# Minibinder mutations against SH3 domain-binding glutamic acid-rich-like protein

This site on SH3 domain-binding glutamic acid-rich-like protein mixes a loop of small, mostly polar residues with charged helices and scattered nonpolar side chains. A binder has to cover that surface while compensating the polar groups it strips of water.

Target sequence: MAGLRVYSTSVTGSREIKSQQSEVTRILDGKRIKYELVDISQDNALREEMRAKAGNPKAIPPQIFNGDHYCGDYELFVEAVERDTLQEFLKLS

Starting design, a helical minibinder of 86 residues: SPEEEARKRVLELFKRANKIILAEDYKEKDGDRMFEKILREAKKNPHLVKALREYIENVLEIATDKDFIKMIRKLLKEVKKLEKQQ

In silico complex, binder last:
């Protein structure tokens, strides 16, 4: 049972954030890794939760967690994919 | 509740605005039409005015696109005027 959560927003206000979120979910889907999508556009409390759990008051989507473990942001995710260490990054192994 | 319905409507409007404004073929007239539509609805619904103000303040925390920011800042100014008239 995967406890993976990807915090995202359906109202990005940014082409960059929109592209980054899509890339993260496309890669996870393509690798058949199950995750829950948390849409922070629905509630200000979700944005604050994301930032608190990431330990970063300026955190922006996408932010990736496994349970209470902060895995990282878009840059760290892409780095993990490029280095073939995604399982370790997601705390799946 | 009318407050909950207003929050849902604002989200729908902003999802649409996000798609329109961030499109590769975006034209300012499309943003202007969206702005006028949102403002017209807000003038008829005080619950929508409050929901819009709160939502715009949240989105400004993360938005970086200049066209999107321009439109929502303009909208915020008008929404604040309407809120004071209530």
């Amino acid at each position: 049972m995967a406890g993976l959560r990807v915090y995202s927003t359906s109202v990005t206000g940014s082409r960059e954030i929109k592209s980054q979120q899509s890339e993260v979910t496309r890669i996870l889907d393509g690798k058949r890794i199950k995750y829950e999508l948390v849409d922070i556009s629905q509630d200000n409390a979700l944005r604050e939760e994301m930032r608190a759990k990431a330990g970063n008051p300026k955190a922006i989507p996408p932010q990736i967690f496994n349970g209470d473990h902060y895995c990282g942001d878009y840059e760290l995710f892409v780095e993990a994919v490029e280095r073939d260490t995604l399982q370790e990054f997601l705390k799946l192994s | 509740s009318p407050e909950e319905e207003a929050r849902k409507r604002v989200l729908e409007l902003f999802k649409r605005a996000n798609k329109i404004i961030l499109a590769e073929d975006y034209k300012e007239k499309d943003g202007d039409r969206m702005f006028e539509k949102i403002l017209r609805e807000a003038k008829k619904n005080p619950h929508l005015v409050k929901a819009l103000r709160e939502y715009i303040e949240n989105v400004l925390e993360i938005a970086t696109d200049k066209d999107f920011i321009k439109m929502i800042r303009k909208l915020l100014k008008e929404v604040k005027k309407l809120e004071k008239q209530q």

All structures and outcomes here are computed predictions, and none has been tested in the laboratory. Each mutant is built on, and compared with, the working design, meaning the best design up to that point. Mutations are always in the binder, and target residues are labelled as such.

## T64Q

Judged against the starting design, T64Q confers diminished predicted binding and is dropped. T64, in the loop after helix 3, hydrogen bonds to target S14 and pairs backbone to backbone with target G13. The mutant cannot be placed reliably on the target, so its contacts are unknown. Glutamine may be too long to stand in for threonine at such close range.

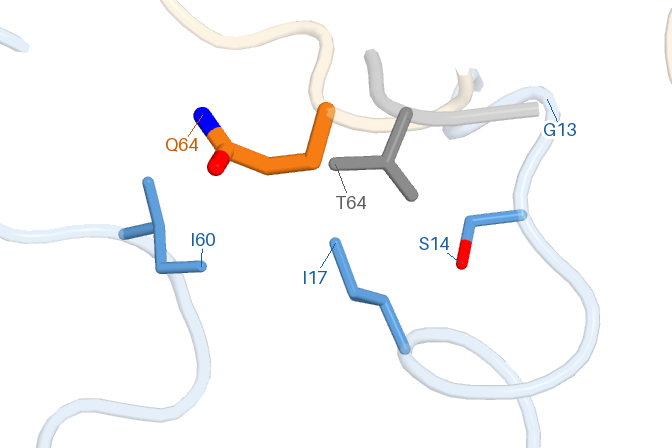
T64Q beside target G13 and S14, with the old side chain in gray, the new one in orange and target residues in blue. Only one of the repeated predictions is pictured each time, with dashes for its possible hydrogen bonds; the text counts only contacts that most of the models share.

## Y55M

For the binder carrying Y55M, predicted association is strongly favored, and this mutant becomes the working design. On helix 3, tyrosine rests against target V11, whereas methionine reaches target Q42 as well. Binder F68 also meets target V11, and binder R7 gains hydrogen bonding to target Q42. A slimmer, flexible side chain plausibly lets the surrounding helices settle more comfortably.

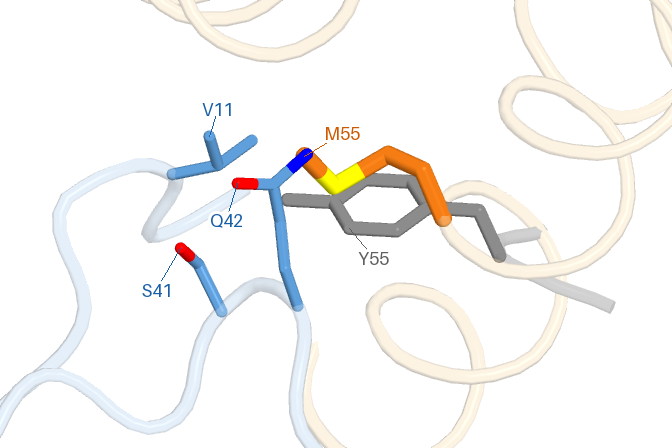
Y55M with target V11, S41 and Q42.

## I62Q

Modelled binding after I62Q is far worse than that of the working design. I62, at the end of helix 3, lies against target I60 and P61. Glutamine keeps only target I60, and the hydrogen bonding of binder R7 to target Q42 disappears. The likely cost is putting an amide, which needs polar partners, against a nonpolar patch.

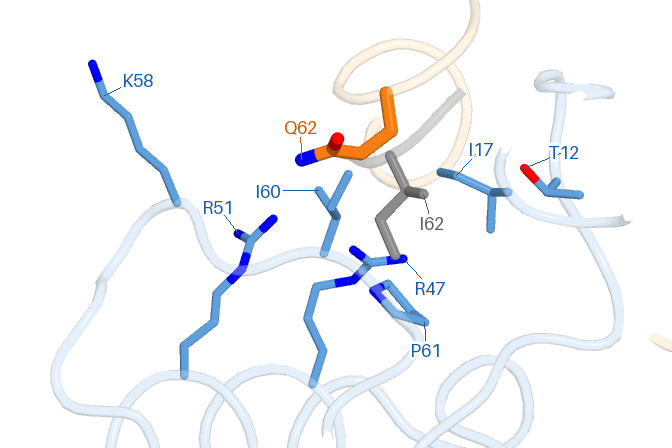
I62Q with target I17, I60, P61 and their neighbors.

## L22E

Introducing L22E sharply decreases predicted affinity. From the end of helix 1, leucine covers target G13, S14 and R15. Glutamate holds on to target R15 and adds a salt bridge to target K18, but uncovers the rest, while binder N18 and F68 lose target V11. The new charge pair apparently cannot repay the lost packing.

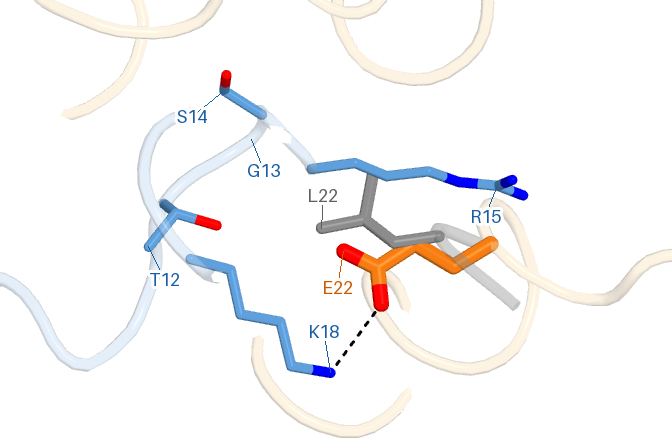
L22E with target G13, S14, R15 and K18.

## L11H

The L11H mutant is predicted to be an equivalent binder, and the working design keeps leucine. On helix 1, L11 touches target Q42; histidine retains that contact and hydrogen bonds to target S10, D39 and S41. Meanwhile binder R7 loses target Q42, and binder M55 loses target V11. These changes may cancel, especially as new hydrogen bonds often just replace bonds to water.

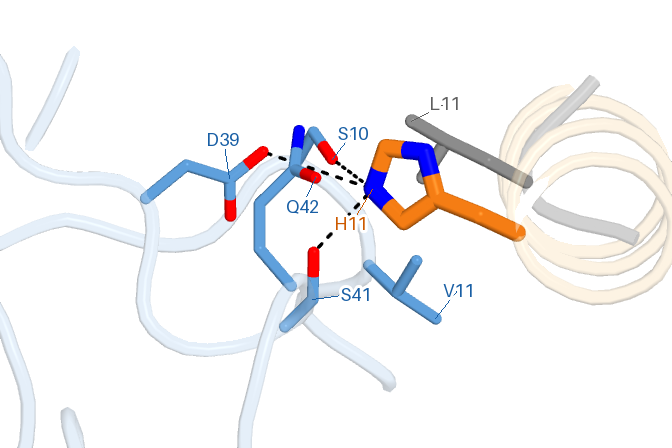
L11H with target S10, D39, S41 and Q42.

## F14L

Judged against the working design, F14L confers improved computed binding and is carried forward. Either side chain reaches from helix 1 to target V11. With leucine, binder I62 gains contact with target R47, although binder M55 leaves target V11. The smaller residue may fit more easily around the valine, but the contacts offer no clear explanation.

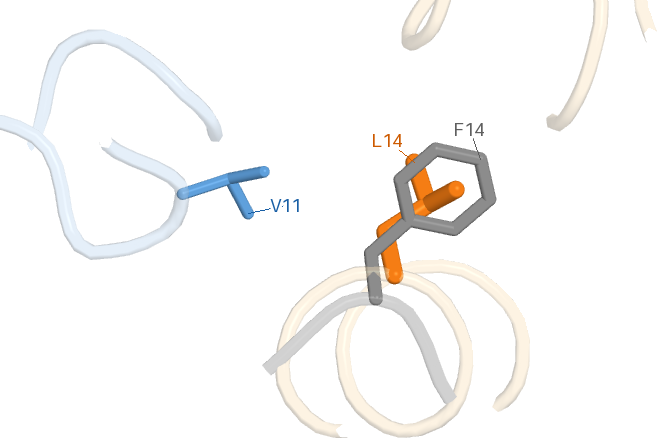
F14L beside target V11.

## A23E+I62T

With A23E+I62T, predicted association is on par with the working design, and neither mutation is kept. A23, in the loop after helix 1, makes a backbone hydrogen bond to target R15, which glutamate only grazes. T62 preserves the packing of I62 on target I60 and P61 but gives up target I40 and R47. Threonine's branched shape may partly mimic isoleucine, though neither mutation is tested alone.

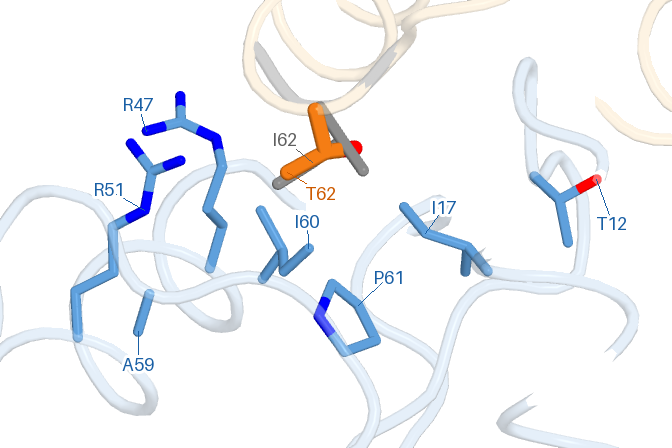
I62T with target R47, I60, P61 and nearby residues.

## L11F+N18K

Binding after L11F+N18K is predicted to be far worse. In the working design, L11 touches target Q42, while N18, further along helix 1, contacts target V11 and hydrogen bonds to target T12 and the backbone of target G13. No trustworthy arrangement emerges for the mutant complex. Lysine cannot both donate and accept hydrogen bonds as asparagine does, but phenylalanine's bulk could also be responsible.

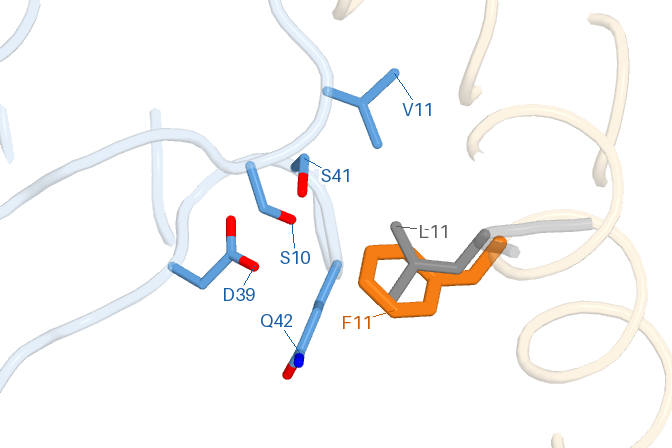
L11F with target S10, D39, S41 and Q42.

## V10A

Introducing V10A leaves expected affinity about the same, so valine stays. Neither residue at this helix 1 position makes a lasting contact with the target, which fits the outcome. Binder I62 trades target I40 and R47 for target T9 with no evident net effect.

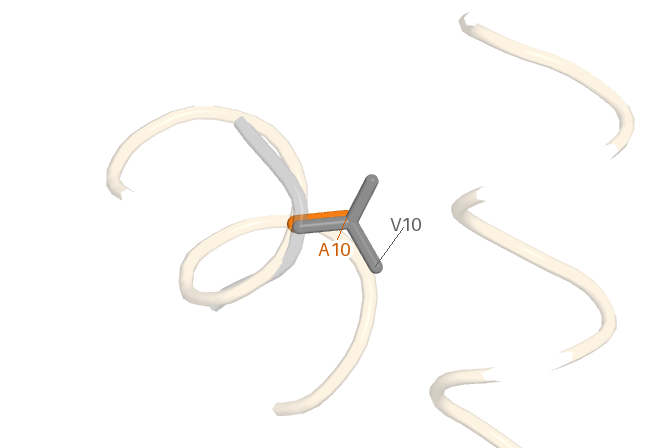
V10A, with no target residue close enough to be drawn.

## D65G

The D65G mutant is a much weaker binder in the model. D65, in the loop before helix 4, shares a main-chain hydrogen bond with target G13, whereas glycine hardly reaches that residue. Binder N18 also loses its bond to target T12. Removing the carboxylate and adding flexibility may leave the loop poorly organized for binding.

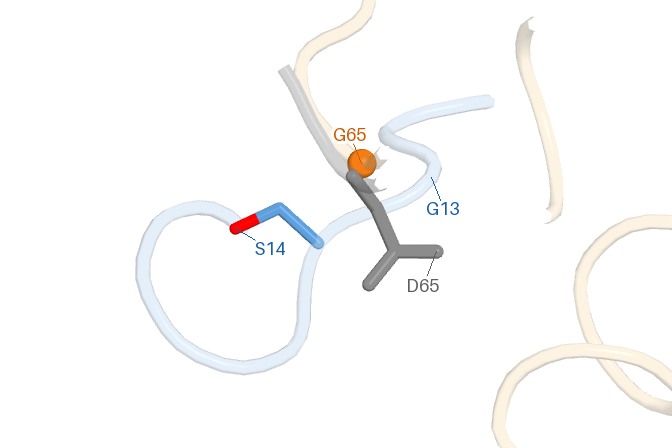
D65G with target G13 and S14.

## R7K

Against the working design, R7K confers no appreciable change in predicted binding and is not adopted. R7, early in helix 1, hydrogen bonds to the backbone of target Q42, while lysine finds no stable partner. That bond therefore seems to contribute little.

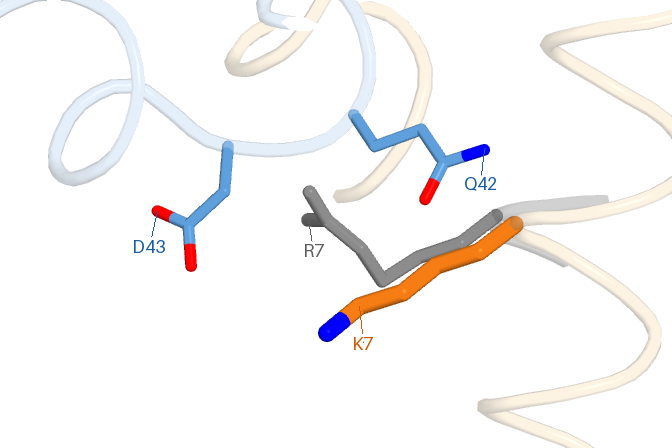
R7K with target Q42 and D43.

## A23D+A63N

For the binder carrying A23D+A63N, modelled association is strongly disfavored. D23 loses alanine's backbone bond to target R15. In the loop after helix 3, A63 sits against target G13; asparagine instead hydrogen bonds to target T12 and G13, as binder N18 loses its corresponding bonds. Competition for the target loop is plausible, particularly as an acid at position 23 is tolerated in A23E+I62T, but neither mutation is isolated.

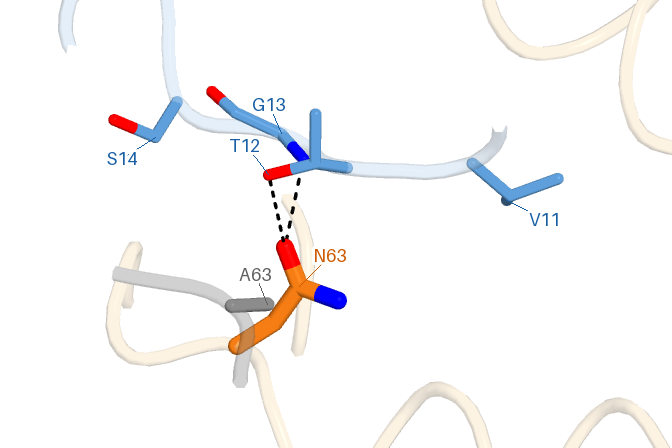
A63N with target V11, T12, G13 and S14.

## N58T

Computed binding after N58T is worse than that of the working design. From helix 3, N58 touches target N44 and hydrogen bonds to target R47 and the backbone of target I40. Threonine merely leans on target R47. Its short, branched side chain probably spans too little of this surface.

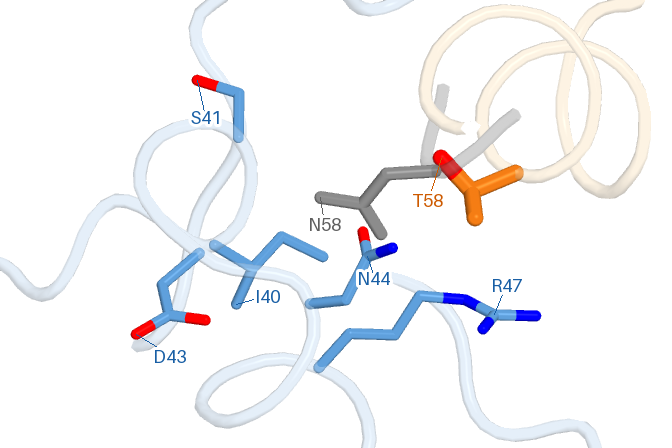
N58T with target I40, N44 and R47.

## L22F+E61K

Introducing L22F+E61K decreases predicted affinity. Phenylalanine covers target G13 and S14 as leucine does and adds packing on target R15. On helix 3, K61 still lies against target R47 but lacks glutamate's salt bridge to target R51. A positive charge beside these arginines is a reasonable suspect, although a cost from the larger ring cannot be excluded.

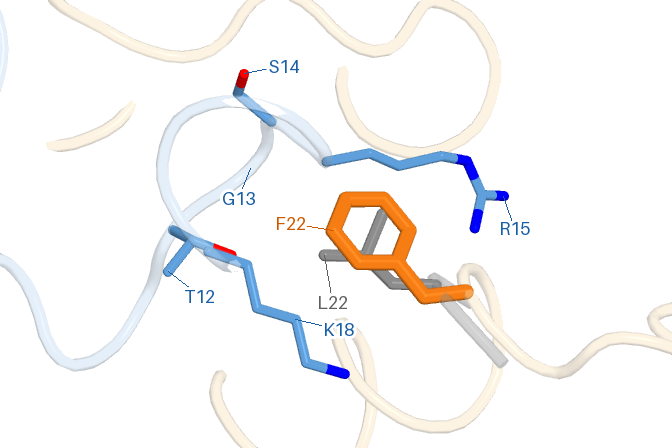
L22F with target G13, S14 and R15.

## R73K

The R73K mutant is expected to be an equivalent binder, and the working design is unchanged. This helix 4 position has no persistent target contact with either residue, and the mutation preserves its positive charge.

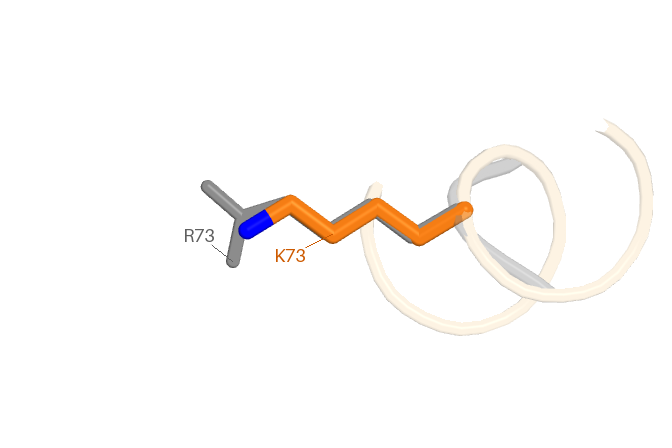
R73K, with no target residue near enough to appear.

## N58Y+D65Q

Judged against the working design, N58Y+D65Q confers greatly diminished predicted binding. Tyrosine replaces the hydrogen bonds of N58 with packing on target I40 and R47. Q65 keeps the main-chain bond to target G13 and adds a hydrogen bond to target R15, but carries no charge. The earlier loss with D65G casts suspicion on position 65, though this pair cannot separate the effects.

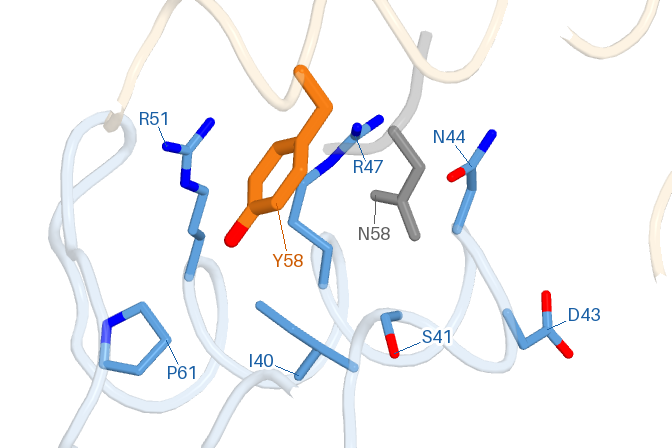
N58Y with target I40, N44, R47 and R51.

## I62K

With I62K, predicted association is heavily disfavored. Isoleucine nestles among target I40, R47, I60 and P61, and lysine abandons them all for target T9. As with glutamine, a long side chain with a polar tip seems ill suited to this largely nonpolar patch, and target R47 may add repulsion.

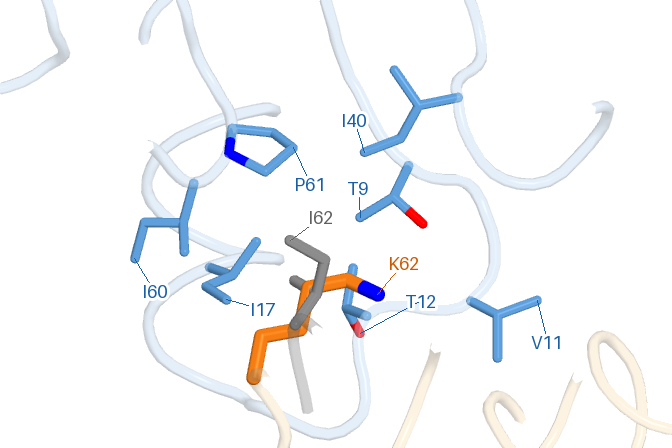
I62K with target T9, I40, I60 and P61.

## N58F+I72F

Predicted binding after N58F+I72F is better, and both mutations enter the working design. F58 gives up asparagine's hydrogen bonds to lie against target I40, R47 and R51, and binder K15 gains a salt bridge to target D39. An aromatic ring suits both isoleucine and the flat faces of arginines, which may explain the gain. Position 72, on helix 4, has no sustained target contact before or after, but could act through the binder's fold, so the credit belongs to the pair.

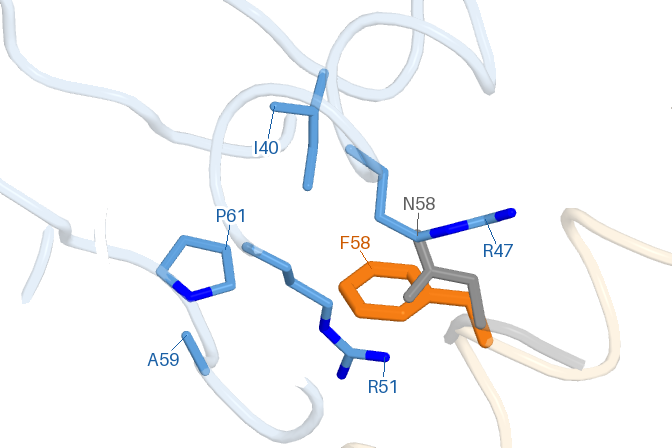
N58F with target I40, R47 and R51, the old binder laid onto the new pose.

## D65N

The D65N mutant is predicted to be a far weaker binder and is dropped. Asparagine retains the main-chain bond to target G13, so local contacts do not explain the loss, though binder R7, K15 and N18 lose polar contacts elsewhere. Since the shape hardly changes, the charge probably matters. Aspartate may stabilize the start of helix 4 or attract target R15, its salt-bridge partner in the starting design.

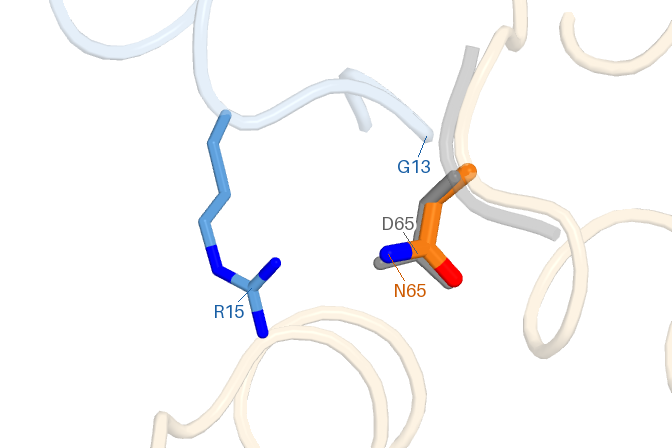
D65N with target G13 and R15.

## F14L+Y55M+N58F+I72F

The best design of the series carries F14L+Y55M+N58F+I72F. It is predicted to bind far better than the start, and its interface is modelled with confidence.

Final sequence: SPEEEARKRVLELLKRANKIILAEDYKEKDGDRMFEKILREAKKNPHLVKALREMIEFVLEIATDKDFIKMFRKLLKEVKKLEKQQ

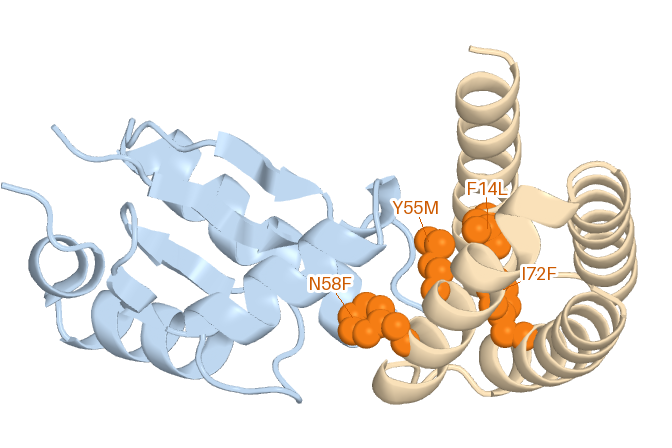
The whole final complex, with the target in pale blue, the binder in pale orange and the side chains of F14L+Y55M+N58F+I72F as orange spheres.

## What the target asks of a binder

The predictions favor a close fit around the target loop from S10 to S14. Near target V11, leucine at binder position 14 and especially methionine at 55 outperform the original aromatics. Binder L22 covers target G13 to R15, where glutamate is a poor substitute. Binder T64 and D65 pair with the backbone of target G13, and every mutant that replaces either fares worse, even with asparagine at 65. Binder N18 and a small residue at 63 also look worth keeping, though that evidence comes from paired mutations.

Along helix 3, the models favor a branched side chain at 62, such as isoleucine, against target I60, and disfavor glutamine or lysine there. They favor phenylalanine at 58, at least alongside F72, and probably an acid at 61 facing target R51. Binder positions 7, 10, 11 and 73 tolerate the single mutations tried. Overall, the predictions argue against trading nonpolar packing for extra polar contacts, and against removing the aspartate from the binder loop that meets target G13.